# Tuning an antibody Fv against a replisome organizer

This site on the replisome organizer poses a problem of mixed chemistry. It is mostly loop, with several glutamates, an arginine and a stretch of hydrophobic side chains. A binder has to cover the greasy parts while accommodating both kinds of charge.

Target sequence: MARKRMISPNFWTDEKVGECSVQERLLFMGLISNADDEGYGRANPKLLKSLIFPYDDLRASDLEKWLSHLGGLKMLVLYKYEEQTYYYLPNFLKHQTINKPTETDFPRLETERCSITTVVIQ

Starting Fv: VH: QVQLQQSGPGLVKPSGTLSLTCAVSGASNINSYYLSWVRQSPGRGLEWIGGILGKVLTKYSPSLKSRVTMSVDQPKNQFSLHLTSVTAADTAVYYCARFTEKGSYWGQGTLVTVSS VL: DIQLTQSPSSLSVSVGDRVTITCRASQAIYTRLAWYQQKPGKAPKLLLYAASKLQSGVPSRFSGSGSGTDFTLTISSLQPEDFATYYCQHQDLDKFFGGGTKVEIK

The predicted pose of the binder on its target:
């Protein structure tokens, strides 16, 4: 379940973050705060808009573009399982201290029939 | 039906680089699979070397991370292991493997000997 | 990083014996543990996943238990084909193995 989360000071100077827009950086912070204790979450754009940008007039298509770009920068992994889209934060646990962590309710990346939808930018 | 077939030399000189390749058949896109290398030396147990998910995610065992690299060649449906600065301690049977929540799939194993 | 400590490192046993092998994780890993059997010259074979769930085709004499940090593999009545080395593995993207337990004929 979602908890208070830590943000590394080194996030702000990471070269990948330099390639993000301000909106994408804010989205990424929101993904961190809404991830479960294993760094998994639902990547539904309408849901994420309501959780992270509840007071902003944004389209689901804006969030889709931003999620795709964050995936392209390897800041998250987007994947699909049974017609639902999820995200995984690969560096999440390196930056968190979690007391009595809760197991994810989401399919993990090694689950059979998961398909990676991230397209890496080169 | 993902199947793993290994290739690469079985003899490497000390201080050289160990290089192995694993061909993945029965998969349309190798970038969709989290794929691993595992080794087993005589008298020691299984040791996970690292895992790779396309160009998206790479993880290395802490004990080997300074000497190991892995890569995926999607056009060939292959992934590779490179271990630099080898010594006799790196003599082992090397496996490529795929681990899922409910399964494991292993290559045939390659004995790599580090010797002059 | 998670470390898995297996005990014992080896066992000398007879056919028909009840065999118990333990695996201890350095941190809580819930039920995220697999058990493997390996015979000489062969790749490891998955026996159990999620601590206690039997893989298809594995005899019911194999069972697993545990959650959190302490896990057990049990063979209720050892058969001749069960002489092998057994490994636990953390079911995470970091696929750390335990040190192994060799089960030998007495």
């Amino acid at each position: 379940m979602a908890r208070k989360r830590m943000i590394s000071p080194n996030f702000w100077t990471d070269e990948k973050v330099g390639e993000c827009s301000v909106q994408e950086r804010l989205l990424f912070m929101g993904l961190i705060s809404n991830a479960d204790d294993e760094g998994y979450g639902r990547a539904n754009p309408k849901l994420l808009k309501s959780l992270i940008f509840p007071y902003d007039d944004l389209r689901a298509s804006d969030l889709e573009k931003w999620l795709s770009h964050l995936g392209g920068l390897k800041m998250l992994v987007l994947y699909k399982y049974e017609e639902q889209t999820y995200y995984y934060l690969p560096n999440f646990l390196k930056h968190q201290t979690i007391n009595k962590p809760t197991e994810t309710d989401f399919p993990r990346l090694e689950t059979e029939r998961c398909s990676i939808t991230t397209v890496v930018i080169q | 039906q993902v199947q793993l077939q290994q290739s690469g030399p079985g003899l490497v000189k000390p201080s050289g680089t160990l290089s192995l390749t694993c061909a993945v058949s029965g998969a349309s896109n190798i970038n969709s699979y989290y794929l691993s290398w595992v080794r087993q030396s005589p008298g020691r147990g299984l040791e996970w070397i690292g895992g790779i998910l396309g160009k998206v995610l790479t993880k290395y065992s802490p004990s080997l991370k300074s000497r190991v690299t892995m890569s995926v060649d999607q056009p060939k449906n292959q992934f590779s292991l490179h271990l630099t600065s080898v010594t006799a301690a790196d003599t082992a049977v090397y496996y490529c493997a795929r681990f899922t929540e409910k399964g494991s799939y292993w290559g045939q194993g390659t004995l790599v000997t580090v010797s002059s | 990083d998670i470390q898995l400590t297996q005990s014992p490192s080896s066992l000398s046993v007879s056919v028909g014996d009840r065999v118990t092998i333990t695996c201890r994780a350095s941190q809580a890993i819930y039920t995220r543990l697999a058990w493997y059997q390996q015979k000489p010259g062969k790749a490891p074979k998955l026996l159990l996943y999620a601590a206690s769930k039997l893989q298809s085709g594995v005899p019911s004499r194999f069972s697993g238990s545990g959650s959190g940090t302490d896990f057990t593999l049990t063979i209720s009545s050892l058969q001749p084909e069960d002489f092998a080395t057994y490994y636990c593995q953390h079911q995470d993207l970091d696929k750390f193995f335990g040190g192994g337990t060799k089960v030998e004929i007495k």

Every structure here is a model, and every gain, loss or tie is a computational estimate rather than a measurement. Binder residues are marked HC (heavy chain) or LC (light chain) and numbered sequentially along each chain; unmarked residues belong to the target. Each variant is built on the baseline, meaning the best design so far.

## 1. LC Arg32 to asparagine

Asparagine in place of LC Arg32, compared with the baseline, is predicted to reduce affinity sharply. This CDR-L1 arginine forms a salt bridge with Glu110 and lies against Arg108 despite their shared charge. Asparagine is short and neutral, so it plausibly does neither job, but the variant yields no reliable bound structure to check. The baseline stays.

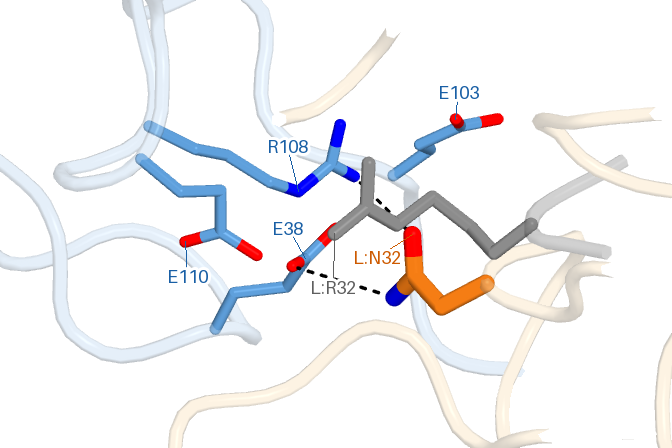
Asparagine in place of LC Arg32 near target Glu38, Glu103, Arg108 and Glu110, with the old side chain gray, the new one orange and the target blue. Here and below, any dashes link polar atoms that lie close in one sampled model; some don't hold up in repeat predictions, and the text doesn't count them.

## 2. HC Val56 to isoleucine

Isoleucine in place of HC Val56, in CDR-H2, strongly disfavors modelled binding. The valine rests against Val77 and Thr118. One extra carbon may be awkward to fit there, although the modelled complex is too uncertain to show a cause. Valine is retained.

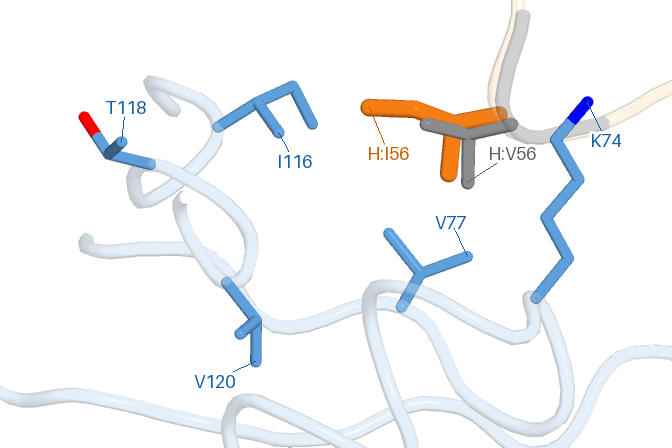
Isoleucine in place of HC Val56, with target Lys74, Val77, Ile116, Thr118 and Val120.

## 3. HC Glu101 to aspartate, LC Arg32 to leucine

The variant with aspartate in place of HC Glu101 and leucine in place of LC Arg32 roughly matches the baseline in predicted binding. In CDR-H3, a hydrogen bond to Thr111 gives way to bonds with the backbones of Glu110 and Glu112, though the aspartate sits near Glu112's negative charge. The leucine keeps the Arg108 contact without the repulsion or the salt bridge, and HC Leu57 leaves Pro90. Gains and losses may cancel, but the pair cannot separate them. Neither mutation is kept.

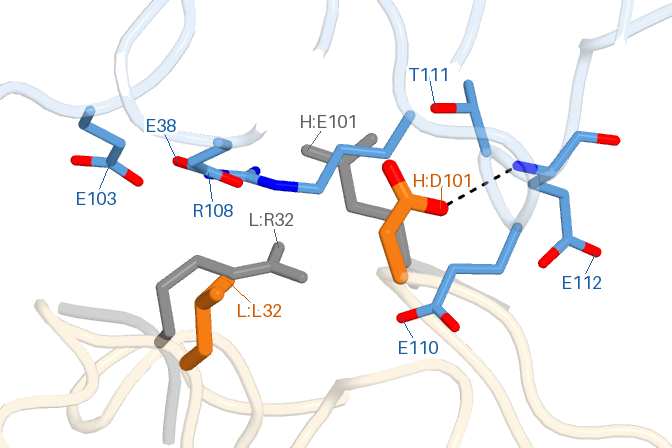
Aspartate in place of HC Glu101 and leucine in place of LC Arg32, with target Glu38, Glu103, Arg108 and Glu110 through Glu112.

## 4. HC Val56 to threonine

Threonine in place of HC Val56 is predicted to lower affinity. It touches Ile116 instead of Val77 and Thr118, and HC Leu57 loses Pro90. Threonine has nearly valine's shape, so its hydroxyl probably suits this hydrophobic patch poorly. Given the isoleucine result, fit seems to matter as well as polarity. The baseline is unchanged.

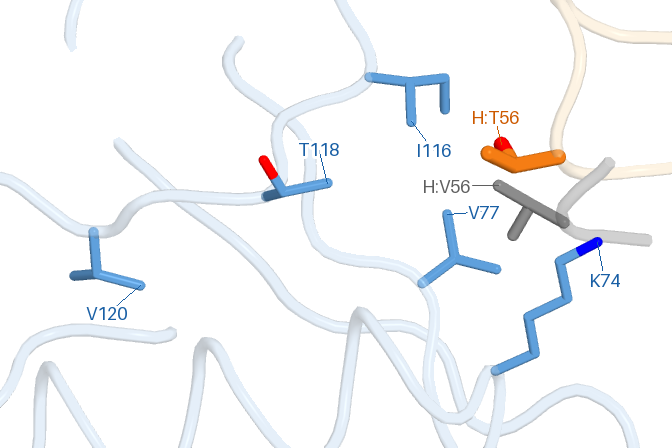
Threonine in place of HC Val56, with target Lys74, Val77, Ile116, Thr118 and Val120.

## 5. LC Asp92 to serine

Serine in place of LC Asp92, in CDR-L3, favors binding in the model. Both residues only graze Glu110, so direct contacts do not explain the gain. A reasonable inference is that removing a negative charge near that glutamate eases repulsion, which acts without close contact. This variant becomes the baseline.

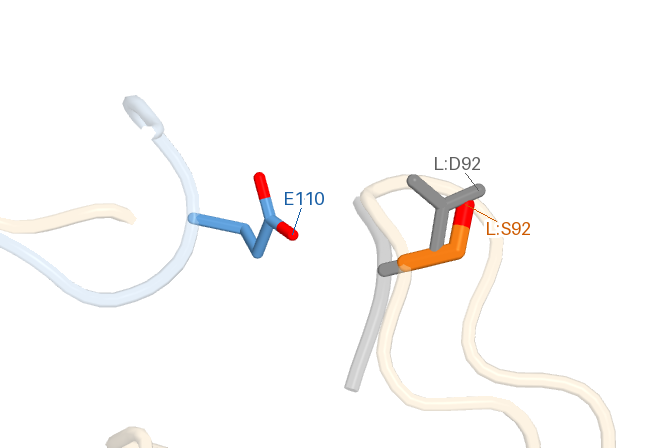
Serine in place of LC Asp92, with target Glu110.

## 6. HC Tyr34 to tryptophan

With tryptophan in place of HC Tyr34, the design is predicted to underperform the baseline. Either ring sits against Glu110 from CDR-H1, so the contacts leave the loss unexplained. The larger indole may simply fit less comfortably. Tyrosine stays.

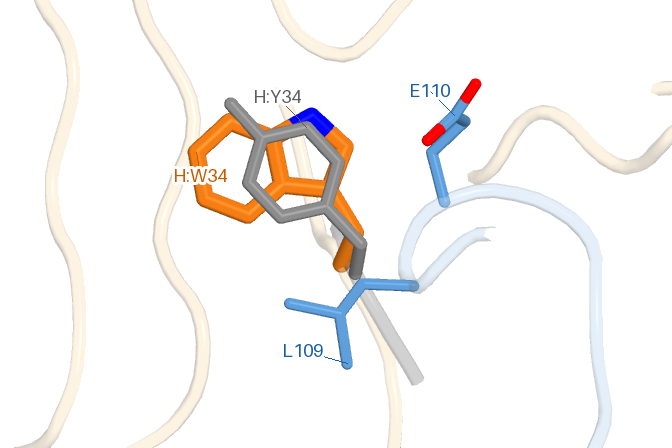
Tryptophan in place of HC Tyr34, with target Leu109 and Glu110.

## 7. LC Arg32 to tyrosine

Tyrosine in place of LC Arg32 is expected to weaken binding greatly. The ring touches Glu38, Glu103 and Arg108, and new hydrogen bonds link it to Glu38 and LC Thr31 to Glu103. These apparently fail to make up for the Glu110 salt bridge. Leucine also gave up that bridge and tied, albeit with a second mutation, so charge may be only part of the story. Arginine is retained.

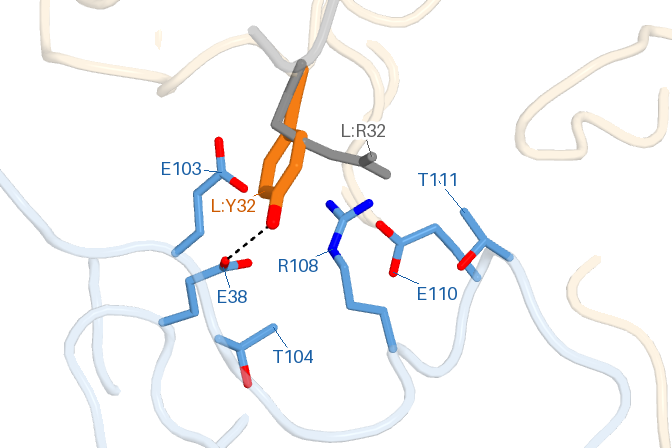
Tyrosine in place of LC Arg32, with target Glu38, Glu103, Thr104, Arg108, Glu110 and Thr111.

## 8. HC Tyr33 to glycine

Glycine in place of HC Tyr33 disfavors predicted binding. The tyrosine lies against Arg113, whereas glycine makes no lasting contact. Its CDR-H1 neighbors suffer too: HC Ser32 loses a hydrogen bond to the Cys114 backbone, and HC Tyr34 leaves Glu110. CDR-H3 gains bonds to Glu110 and Glu112, but these seem insufficient, perhaps because glycine also loosens its own loop. The mutation is dropped.

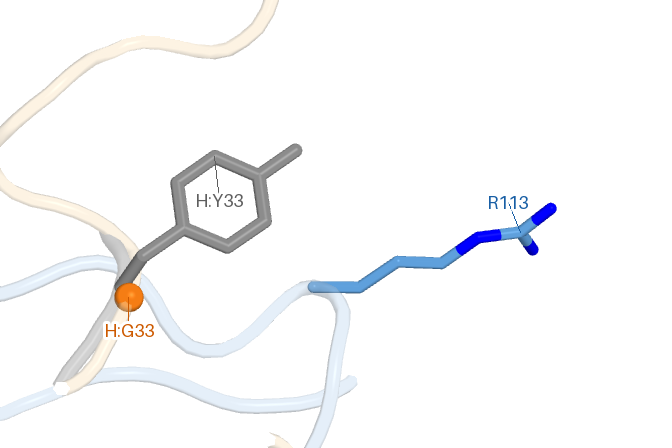
Glycine in place of HC Tyr33, with target Arg113.

## 9. HC Glu101 to aspartate

Aspartate in place of HC Glu101, now alone, outperforms the baseline in predicted binding. It keeps the glutamate's contact with Thr111 and adds a hydrogen bond to the Glu112 backbone, while HC Thr100 gains one to Glu112. HC Ser32 trades its Cys114 backbone bond for one to the Ile116 backbone and touches Ser115. HC Tyr33 and HC Tyr34 lose Arg113 and Glu110, respectively.

The charge is unchanged, so the shorter side chain probably helps by seating CDR-H3 better. This also hints that leucine was a cost in variant 3, though that baseline differed. The aspartate is carried forward.

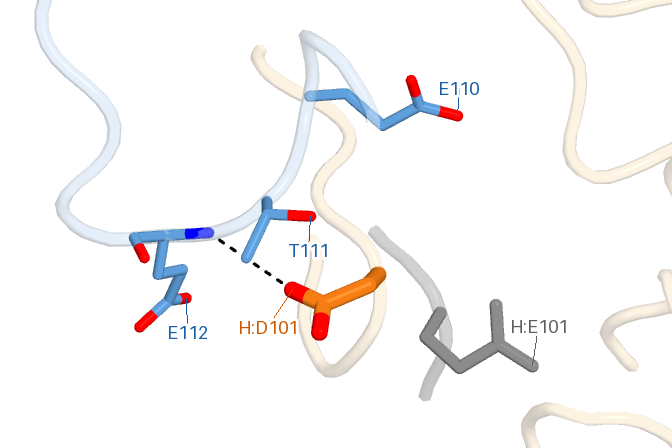
Aspartate in place of HC Glu101, with target Glu110, Thr111 and Glu112.

## 10. HC Leu53 to serine

Serine in place of HC Leu53 is predicted to cut affinity severely. This CDR-H2 leucine spans Leu109 and Ile116, while serine only brushes Ile116. HC Ser32 and HC Val56 also lose their Ile116 contacts, and HC Asp101 ends up near Glu112's like charge. The leucine looks like a hydrophobic anchor for its neighbors, and it stays.

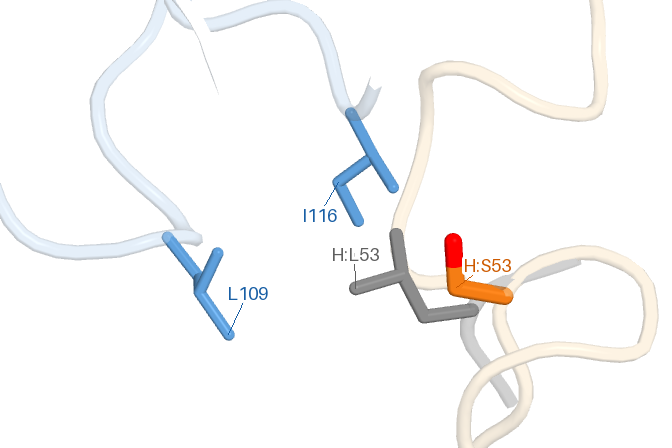
Serine in place of HC Leu53, with target Leu109 and Ile116.

## 11. HC Phe99 to tyrosine

Tyrosine in place of HC Phe99, in CDR-H3, works against modelled binding. Neither ring does more than skim Glu110. HC Tyr34 and LC Leu93 gain contact with that glutamate, but HC Ser32 loses Ser115 and its Ile116 bond, and HC Tyr105 loses a hydrogen bond to Glu112. The added hydroxyl likely acts indirectly, by shifting the loops. Phenylalanine is retained.

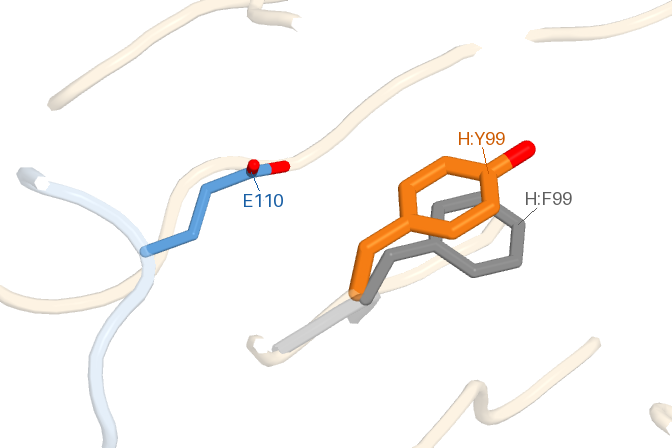
Tyrosine in place of HC Phe99, with target Glu110.

## 12. HC Val56 to leucine, LC Tyr30 to histidine

Leucine in place of HC Val56, together with histidine in place of LC Tyr30, comes out about level with the baseline in predicted binding. The leucine holds Val77, Thr118 and Val120 but loses Ile116. In CDR-L1, histidine keeps Thr102 and Glu103 and swaps packing against Pro101 for a hydrogen bond to its backbone. HC Ser32 leaves Ser115, and HC Asp101 sits near Glu112's charge.

Leucine branches farther from the backbone than isoleucine and may be easier to accommodate, though the histidine could be masking a cost. Neither is adopted.

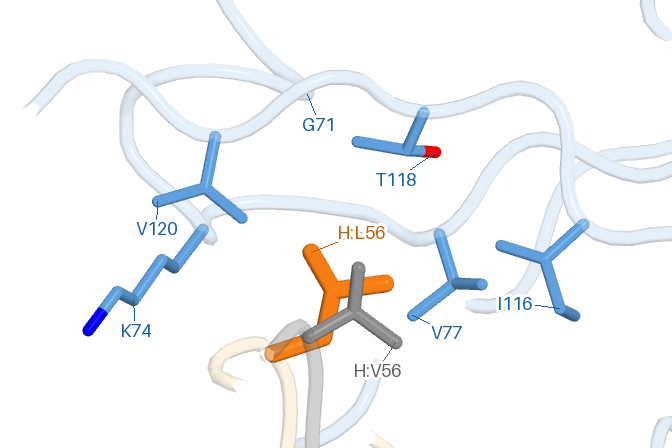
Leucine in place of HC Val56, with target Gly71, Lys74, Val77, Ile116, Thr118 and Val120.

## 13. HC Lys55 to asparagine, LC Tyr30 to valine

Asparagine in place of HC Lys55 plus valine in place of LC Tyr30 is predicted to enhance affinity. The CDR-H2 asparagine touches Val120, as the lysine does. The valine keeps Pro101 and Glu103 but releases Thr102. Next door, LC Thr31 gains backbone and side-chain hydrogen bonds to Glu103, and LC Arg32 settles against the same residue.

A smaller side chain may let CDR-L1 approach more closely, and removing lysine's charge beside a hydrophobic patch may help too. Neither can be credited alone, and both enter the baseline.

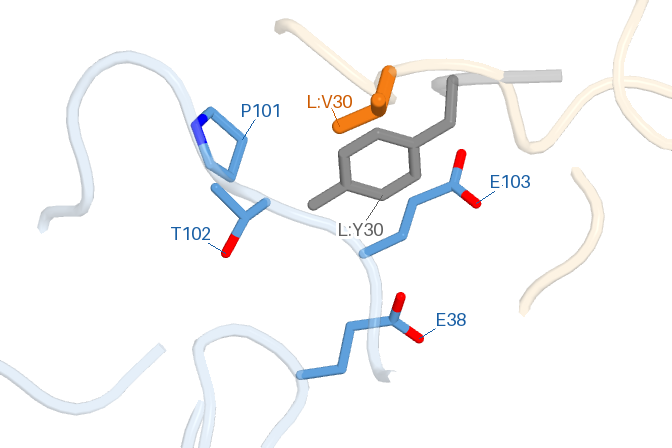
Valine in place of LC Tyr30, with target Glu38, Pro101, Thr102 and Glu103.

## 14. HC Lys59 to arginine

Arginine in place of HC Lys59, in CDR-H2, has an essentially neutral influence on computed binding. Lysine hardly reaches Pro90, whereas arginine hydrogen-bonds to its backbone and to Tyr88. The cost of displacing water and ordering a long side chain may offset those bonds. Lysine stays.

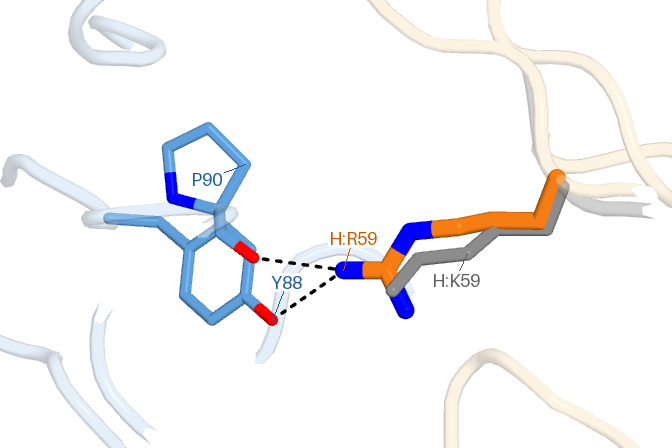
Arginine in place of HC Lys59, with target Tyr88 and Pro90.

## The resulting design

The best design is variant 13, carrying HC Asn55, HC Asp101, LC Val30 and LC Ser92. It is predicted to bind far better than the starting Fv, with a confidently modelled interface.

Final Fv: VH: QVQLQQSGPGLVKPSGTLSLTCAVSGASNINSYYLSWVRQSPGRGLEWIGGILGNVLTKYSPSLKSRVTMSVDQPKNQFSLHLTSVTAADTAVYYCARFTDKGSYWGQGTLVTVSS VL: DIQLTQSPSSLSVSVGDRVTITCRASQAIVTRLAWYQQKPGKAPKLLLYAASKLQSGVPSRFSGSGSGTDFTLTISSLQPEDFATYYCQHQSLDKFFGGGTKVEIK

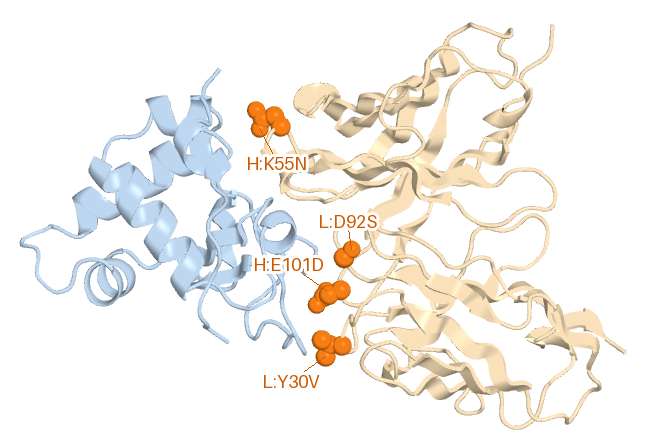
The whole final complex, with the target pale blue, the binder pale orange and the side chains that differ from the start as orange spheres.

## What this target wants

The predictions favor well-fitted hydrophobic side chains in CDR-H2: HC Leu53 over Leu109 and Ile116, and HC Val56 among Val77, Ile116, Thr118 and Val120. HC Ser32 supports this region by bonding to the Ile116 backbone.

Around Glu110, they favor positive charge from LC Arg32 and LC Lys95, with neutral serine at LC 92. Along Glu110 to Glu112, they favor the shorter acid at HC 101 and hydrogen-bonding hydroxyls from HC Thr100 and HC Tyr105. Near Pro101 and Glu103, compact LC Val30 and polar LC Thr31 do well, although the valine's benefit is seen only alongside HC Asn55.

The models argue against small polar residues at HC 53 or HC 56, isoleucine at HC 56, asparagine or tyrosine at LC 32, glycine at HC 33, and larger aromatics at HC 34 or HC 99. Extra hydrogen bonds alone do not guarantee a predicted gain, so judge each mutation by what it removes and how its neighbors respond.